# Nanobody substitutions against alkylmercury lyase

The target is an alkylmercury lyase from the Terrabacteria group, or possibly one domain of it. The site spans a helical stretch, the loop after it and the adjoining strand.

Target sequence: MRVDVLVFEGCPNGDASWELVRRVAQEECPLAELRLVDVPDAESAERLRFLGSPSVQVDGEDIEASRLGDESFSYSCRVYRTEEGTSGAVPESLVREALRRRVAQP

Starting nanobody: QVQLQESGGGLVQAGGSLRLSCAASGSDFIFDVMGWYRQAPGKLRELVAAISYIGKAEYADSVKGRFTISRDNAKNTVYLQMNSLKAEDTAVYYCNAKNYSYRYRADYWGQGTQVTVSS

Here is the predicted structure of the unmutated complex.
């Protein structure tokens, strides 16, 4: 399993999103290969299926299930909706749910 | 400079046990993941077991129930208890340690220790 954290340079939420994924992976799947992926331009955003900064993909699939089939790839900031409002940071629940789906159910 | 030193390998009869140890030196941080891989002649290196710094372990199917991985964070050391050894467990066993800090990501390997299981 590979978990990619995709950011553009200067993303204010890159460090926090990486550290969140790092911690949740320790708890859920320590064998996951974690990668920090730099997205330098719009062409790269298309090629990497990047939905804005920061993004998290598990084996190339974005962790946000509601965006499944969304092909609006963009070299732009990303906003996530949470129970407490909107945020530029990746929500912990999305990361944990995505990793748990990849770990075999008992 | 980070160095991993394996110990505890050797020759053992089938059905026997060995305990591998791997101590990390040259690091003042706790590794995110430590683990054991093995490589038999003519085969690819394969995962045996891995353990996170919080103690969550994962095992290859071929060793589940026979091998137990553990770590001592204070000693920066990982262990592999190998029970009910089989001839197919014969391989060079390599220690691995991973650091996933945002500014520095690194993957370290030991030199390997030979485990030979006689039938």
């Amino acid at each position: 399993m590979r978990v990619d954290v995709l950011v553009f340079e200067g993303c204010p939420n890159g460090d926090a999103s990486w550290e969140l994924v790092r911690r949740v992976a320790q708890e859920e799947c320590p064998l996951a290969e974690l990668r920090l992926v730099d997205v330098p331009d719009a062409e790269s955003a298309e090629r990497l299926r990047f939905l804005g900064s920061p993004s998290v993909q598990v084996d190339g699939e974005d962790i946000e299930a509601s965006r499944l089939g969304d092909e609006s790839f963009s070299y732009s900031c990303r906003v996530y909706r949470t129970e407490e409002g909107t945020s530029g940071a990746v929500p912990e629940s999305l990361v944990r749910e995505a990793l748990r789906r990849r770990v075999a159910q008992p | 400079q980070v160095q991993l030193q394996e110990s505890g390998g050797g020759l053992v009869q089938a059905g026997g046990s060995l305990r591998l140890s791997c101590a990390a030196s040259g690091s003042d941080f706790i590794f995110d993941v430590m683990g054991w891989y093995r490589q038999a002649p003519g085969k690819l290196r394969e995962l045996v077991a891995a353990i996170s710094y919080i103690g969550k372990a994962e095992y290859a199917d071929s060793v589940k129930g026979r091998f137990t991985i553990s770590r001592d964070n204070a000693k920066n050391t990982v262990y592999l208890q190998m029970n009910s050894l089989k001839a197919e467990d014969t391989a060079v066993y390599y220690c691995n340690a991973k650091n996933y800090s945002y500014r520095y990501r690194a993957d370290y390997w030991g030199q390997g220790t030979q485990v030979t299981v006689s039938s």

On the target, the helical part includes Trp18, Arg22, Gln26 and Glu27, the loop Pro30 and Leu31, and the strand Leu34 and Leu36. Both chains are numbered sequentially, without an antibody numbering scheme.

All structures and binding outcomes here are computed predictions, not measurements. Each variant carries substitutions in the binder and is compared with the reference, the best design so far, which at first is the starting nanobody.

1. What happens on changing Asn99 to His in CDR3? Result: A large predicted loss. Asn99 only grazes the target's Arg22, yet with histidine the binder cannot be placed reliably on the target. So faint an original contact does not explain the loss.

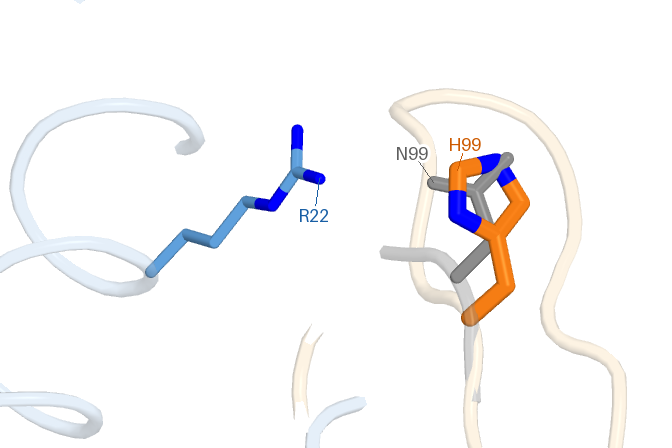
Asn99 to His beside target Arg22, with the old side chain gray, the new one orange and the target blue. The close-ups each come from a single predicted structure, whose polar contacts are dashed; the text goes by what most predictions agree on, which may be fewer bonds.

2. How does the binder fare with Ser52 to Asn in CDR2, plus Tyr100 to Glu and Arg105 to Tyr in CDR3? Result: The predicted effect is strongly negative. In the reference, Ser52 hydrogen-bonds to the backbone of target Gln26, Tyr100 lies against target Trp18, Arg22 and Leu34, and Arg105 against target Trp18 and Leu36. The variant has no dependable modelled arrangement, and no single substitution can be blamed.

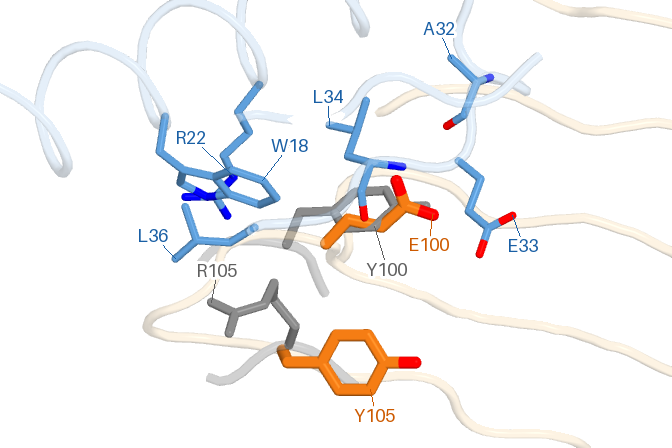
Tyr100 to Glu and Arg105 to Tyr, overlaid on the earlier pose, near target Trp18, Arg22, Leu34 and Leu36.

3. What follows from Glu58 to Trp in CDR2 together with Arg105 to Asp? Result: The pair is predicted to impair binding severely. Glu58 originally rests on the target's Pro30 and Leu31, but the variant's placement is uncertain. Bulk beside that loop or a short acid facing target Trp18 and Leu36 could be responsible.

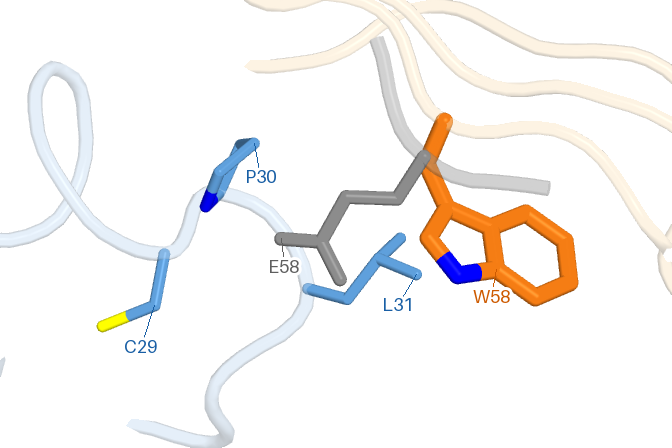
Glu58 to Trp beside target Cys29, Pro30 and Leu31.

4. What is the effect of Tyr53 to Phe in CDR2? Result: The prediction is essentially unchanged, and the reference stays. Without its hydroxyl, the ring only brushes target Gln26. Elsewhere, binder Arg105 leaves target Trp18 and Leu36, while binder Arg103 reaches target Leu36 and forms a salt bridge with Asp38, perhaps compensating.

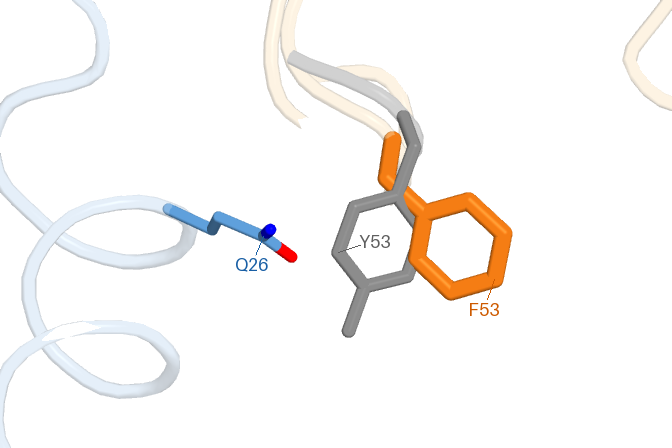
Tyr53 to Phe beside target Gln26.

5. How does Tyr53 to His compare? Result: It comes out level in the prediction and is not kept. Histidine stays against target Gln26 and adds a hydrogen bond to it, and binder Lys56 bonds to the backbone of target Glu27. However, binder Ser52 loses target Gln26 and binder Val33 loses target Pro30, so the changes may cancel.

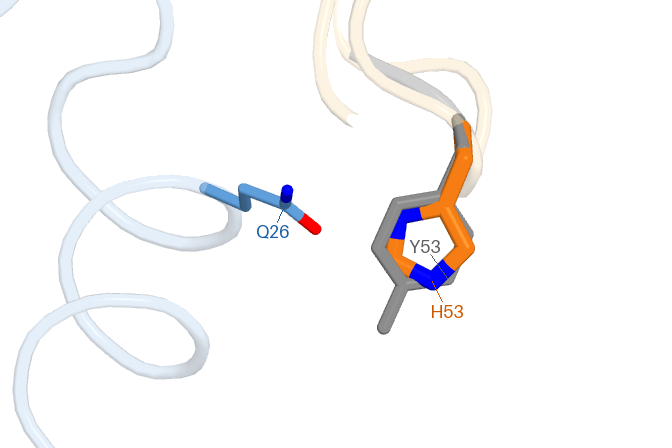
Tyr53 to His beside target Gln26.

6. What do Ser52 to Phe and Glu58 to Asn do together? Result: The variant falls far behind in the prediction. No reliable complex emerges to show new contacts. Phenylalanine cannot make serine's side-chain hydrogen bond to the target's Gln26 backbone and may crowd that spot, though asparagine's part is unresolved.

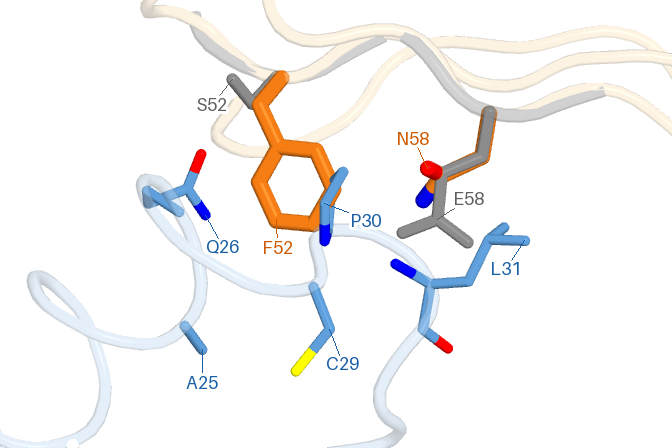
Ser52 to Phe and Glu58 to Asn, overlaid on the earlier pose, near target Gln26, Pro30 and Leu31.

7. What comes of Ile54 to Val in CDR2? Result: A predicted gain, and this variant becomes the reference. Valine, one carbon smaller, touches target Gln26 and Glu27 just as isoleucine does, while binder Lys56 loses contact with target Glu28. The smaller side chain may sit more easily against the helix, but the contacts offer no clear explanation.

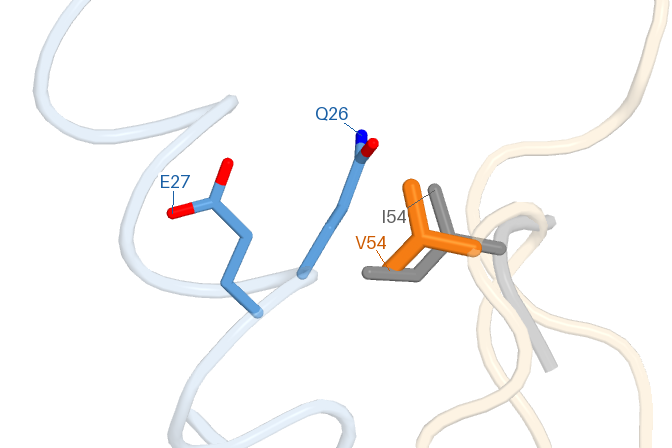
Ile54 to Val beside target Gln26 and Glu27.

8. How does CDR3 respond to Tyr102 to Trp and Arg103 to Lys? Result: The predicted effect is neutral, so neither is kept. Tryptophan covers the same target patch of Gly14, Asp15, Trp18 and Leu36, and its backbone gains a hydrogen bond to target Glu19. Lysine gives up arginine's contact with target Leu36 and salt bridge to Asp38, and binder Tyr100 loses its backbone bond to target Arg22. These shifts may offset one another.

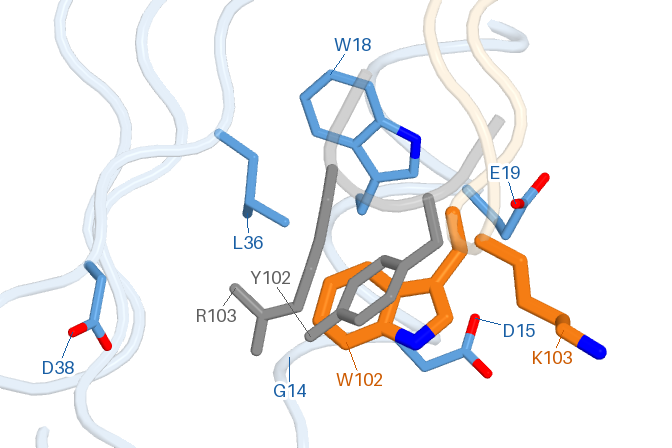
Tyr102 to Trp and Arg103 to Lys near target Asp15, Trp18, Glu19, Leu36 and Asp38.

9. What about Tyr53 to Ile with Ala57 to Ile, both in CDR2? Result: The pair is predicted to improve binding, and both enter the reference. Ile53 keeps the contact with target Gln26, while position 57 has no lasting contact before or after. The backbone of binder Tyr102 gains a hydrogen bond to target Glu19, and binder Asp32 sits less snugly against target Gln26. Neither substitution can be credited alone.

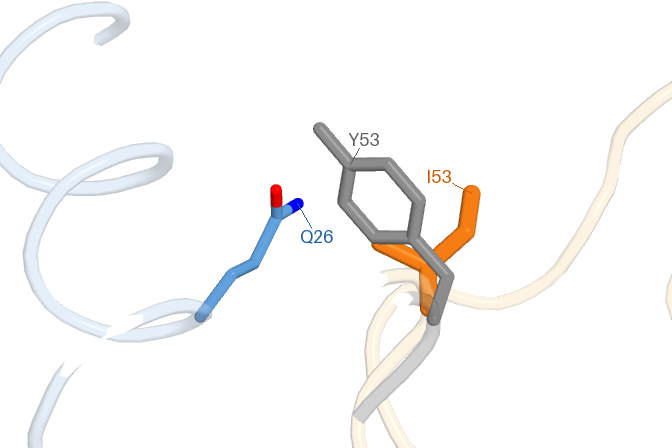
Tyr53 to Ile beside target Gln26.

10. Where do Val54 to Tyr, Glu58 to Phe and Tyr100 to Gln leave the binder? Result: Far behind in the prediction. Tyr54 additionally reaches target Arg23, but Phe58 keeps only Leu31 of the target loop, losing Pro30. Gln100 retains the backbone hydrogen bonds to target Trp18 and Arg22 and bonds to Gln26, yet no longer nestles against the first two. Losing that aromatic cover is one plausible cause among several.

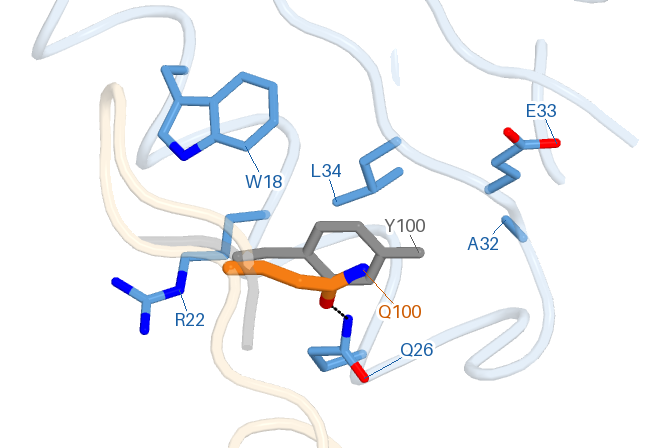
Tyr100 to Gln among target Trp18, Arg22, Gln26 and Leu34.

11. What does Glu58 to Arg do by itself? Result: It is predicted to impair binding greatly. Arginine touches target Leu31 but not Pro30. Binder Val33 also loses that proline, and binder Asp32 and Ser52 lose their hydrogen bonds to target Gln26. The long, positive side chain seems to shift the binder, which a new bond from its Tyr100 to the target's Ala32 backbone does not make up for.

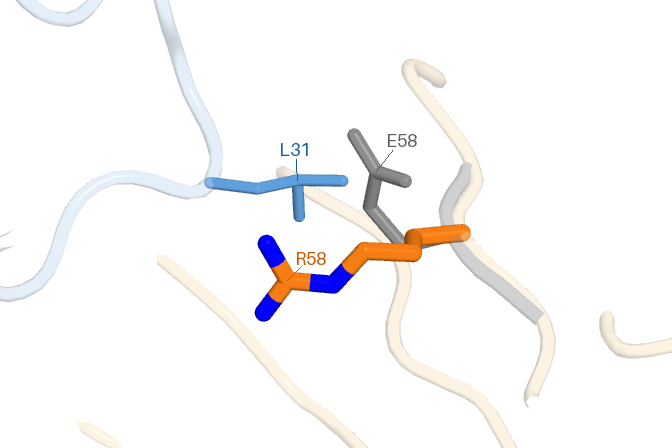
Glu58 to Arg beside target Leu31, with the old binder overlaid on the new pose.

12. And Glu58 to Val? Result: No appreciable predicted change, so the reference stands. Valine holds both Pro30 and Leu31 of the target, and binder Ser52 gains contact with that proline. This nonpolar patch apparently does not need glutamate's charge.

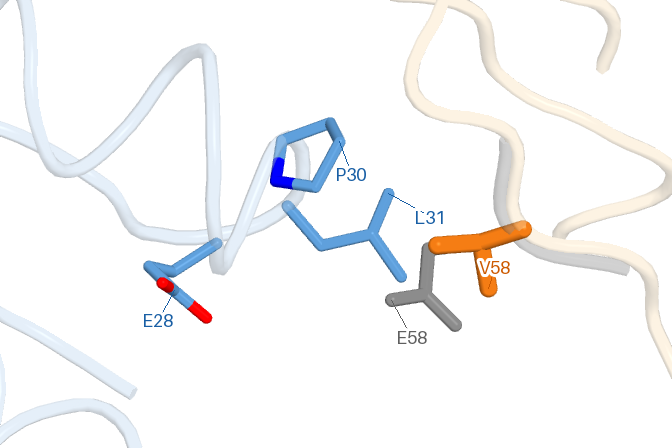
Glu58 to Val beside target Glu28, Pro30 and Leu31.

13. What if Glu58 to Val is joined by Asn99 to Tyr and Ser101 to Gly in CDR3? Result: The variant comes out ahead in the prediction and becomes the reference. Val58 preserves the loop contacts, and Tyr99 leans on target Arg22, which asparagine only skims. Gly101, like serine, hardly meets the target, and binder Tyr102 loses its bond to target Glu19. Since Val58 alone is neutral, the CDR3 substitutions probably contribute, but their shares are unknown.

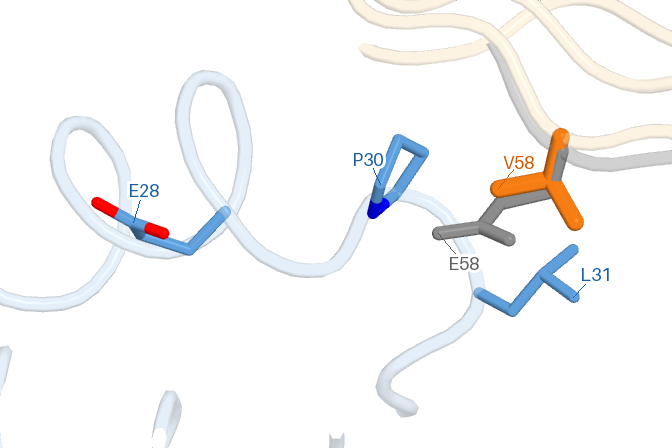
Glu58 to Val with target Glu28, Pro30 and Leu31.

14. What is the consequence of Ile53 to Leu? Result: A predicted tie, and Ile53 stays. Both isomers rest against target Gln26 and no other contact changes, suggesting that branching matters little here.

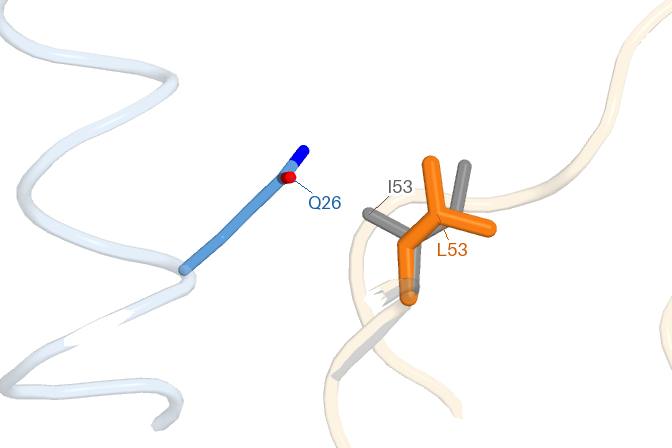
Ile53 to Leu beside target Gln26.

15. How does Asp32 to Trp in CDR1 turn out? Result: The predicted loss is large. Aspartate forms a salt bridge with target Arg22 and a hydrogen bond with target Gln26, whereas tryptophan finds no stable partner. Binder Val33 and Arg105 also lose their contacts, although others appear elsewhere. A small acid seems much better suited to this polar part of the helix.

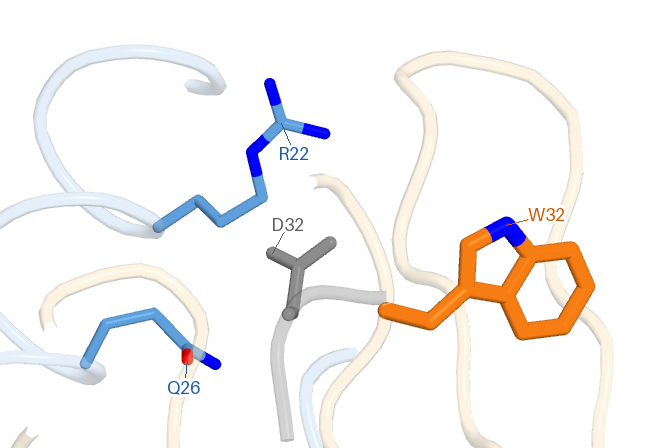
Asp32 to Trp beside target Arg22 and Gln26.

16. What happens with Tyr99 to Arg and Tyr100 to Leu? Result: The predicted effect is sharply negative. Arg99 loses tyrosine's contact with target Arg22, possibly through repulsion of like charges. Leu100 keeps the backbone hydrogen bonds and still meets target Arg22, but no longer covers target Trp18 and Leu34. Either substitution, or both, could account for the loss.

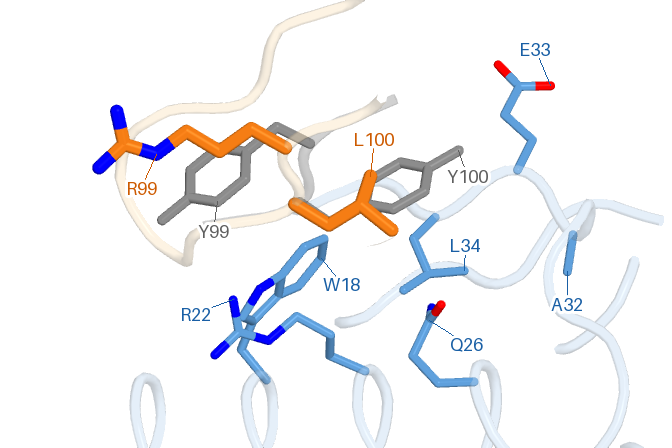
Tyr99 to Arg and Tyr100 to Leu near target Trp18, Arg22, Gln26 and Leu34.

17. What does Arg105 to Ser do? Result: It is about even in the prediction and is not carried forward. Serine leaves target Leu36 and scarcely reaches Trp18. Binder Arg103 takes up target Leu36 and forms a salt bridge with Asp38, which may make up the difference.

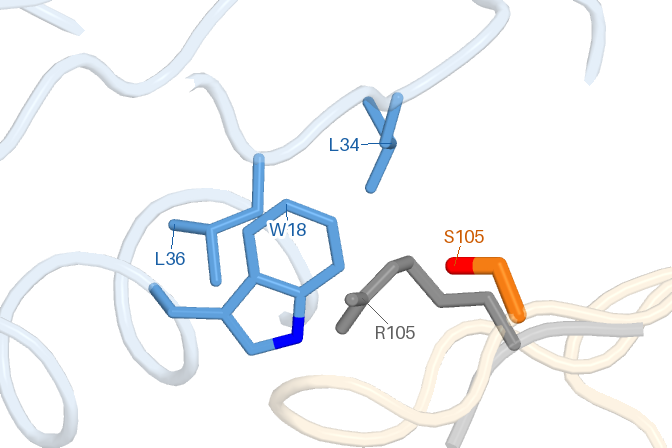
Arg105 to Ser near target Trp18, Leu34 and Leu36.

18. How do Val33 to Phe in CDR1, Ser52 to Thr and Tyr102 to Arg act together? Result: They bring a large predicted loss. Phe33 extends from target Pro30 to Leu31, and Arg102 forms a salt bridge with target Asp15 while leaving Gly14. Thr52 lacks serine's hydrogen bond to the target's Gln26 backbone, and binder Asp32, Ile53 and Lys56 lose close contacts along the helix. Added bulk may displace the binder, but the cause is not isolated.

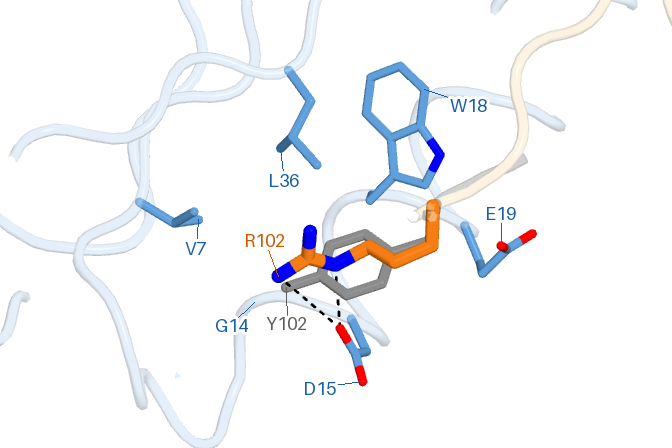
Tyr102 to Arg near target Gly14, Asp15, Trp18 and Leu36.

The best design overall is variant 13, far ahead of the start in the prediction and with a confidently modelled interface. It carries Tyr53 to Ile, Ile54 to Val, Ala57 to Ile, Glu58 to Val, Asn99 to Tyr and Ser101 to Gly.

Final sequence: QVQLQESGGGLVQAGGSLRLSCAASGSDFIFDVMGWYRQAPGKLRELVAAISIVGKIVYADSVKGRFTISRDNAKNTVYLQMNSLKAEDTAVYYCNAKYYGYRYRADYWGQGTQVTVSS

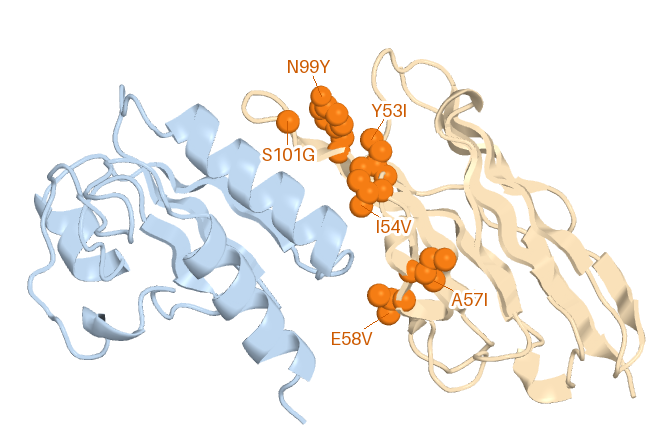
The final complex, with the target pale blue, the binder pale orange and side chains that differ from the start as orange spheres.

Along the target's helix, the predictions favor a small acid at binder position 32 for target Arg22 and Gln26, and serine at 52 for the target's Gln26 backbone. They favor aromatic CDR3 residues at 99, 100 and 102 over target Trp18, Arg22 and the strand leucines, although the support for these aromatics and for Ser52 comes from combined substitutions.

Compact nonpolar residues at binder positions 33, 54 and 58, with framework Leu47, suit the modelled surface from target Gln26 to Leu31, though glutamate serves about equally at 58. Binder position 53 tolerates several side chains, and 105 accepts serine. The predictions argue against tryptophan at 32, arginine at 58 and histidine at 99, and, less directly, against aromatic bulk at 58 or replacing Ser52 or Tyr100.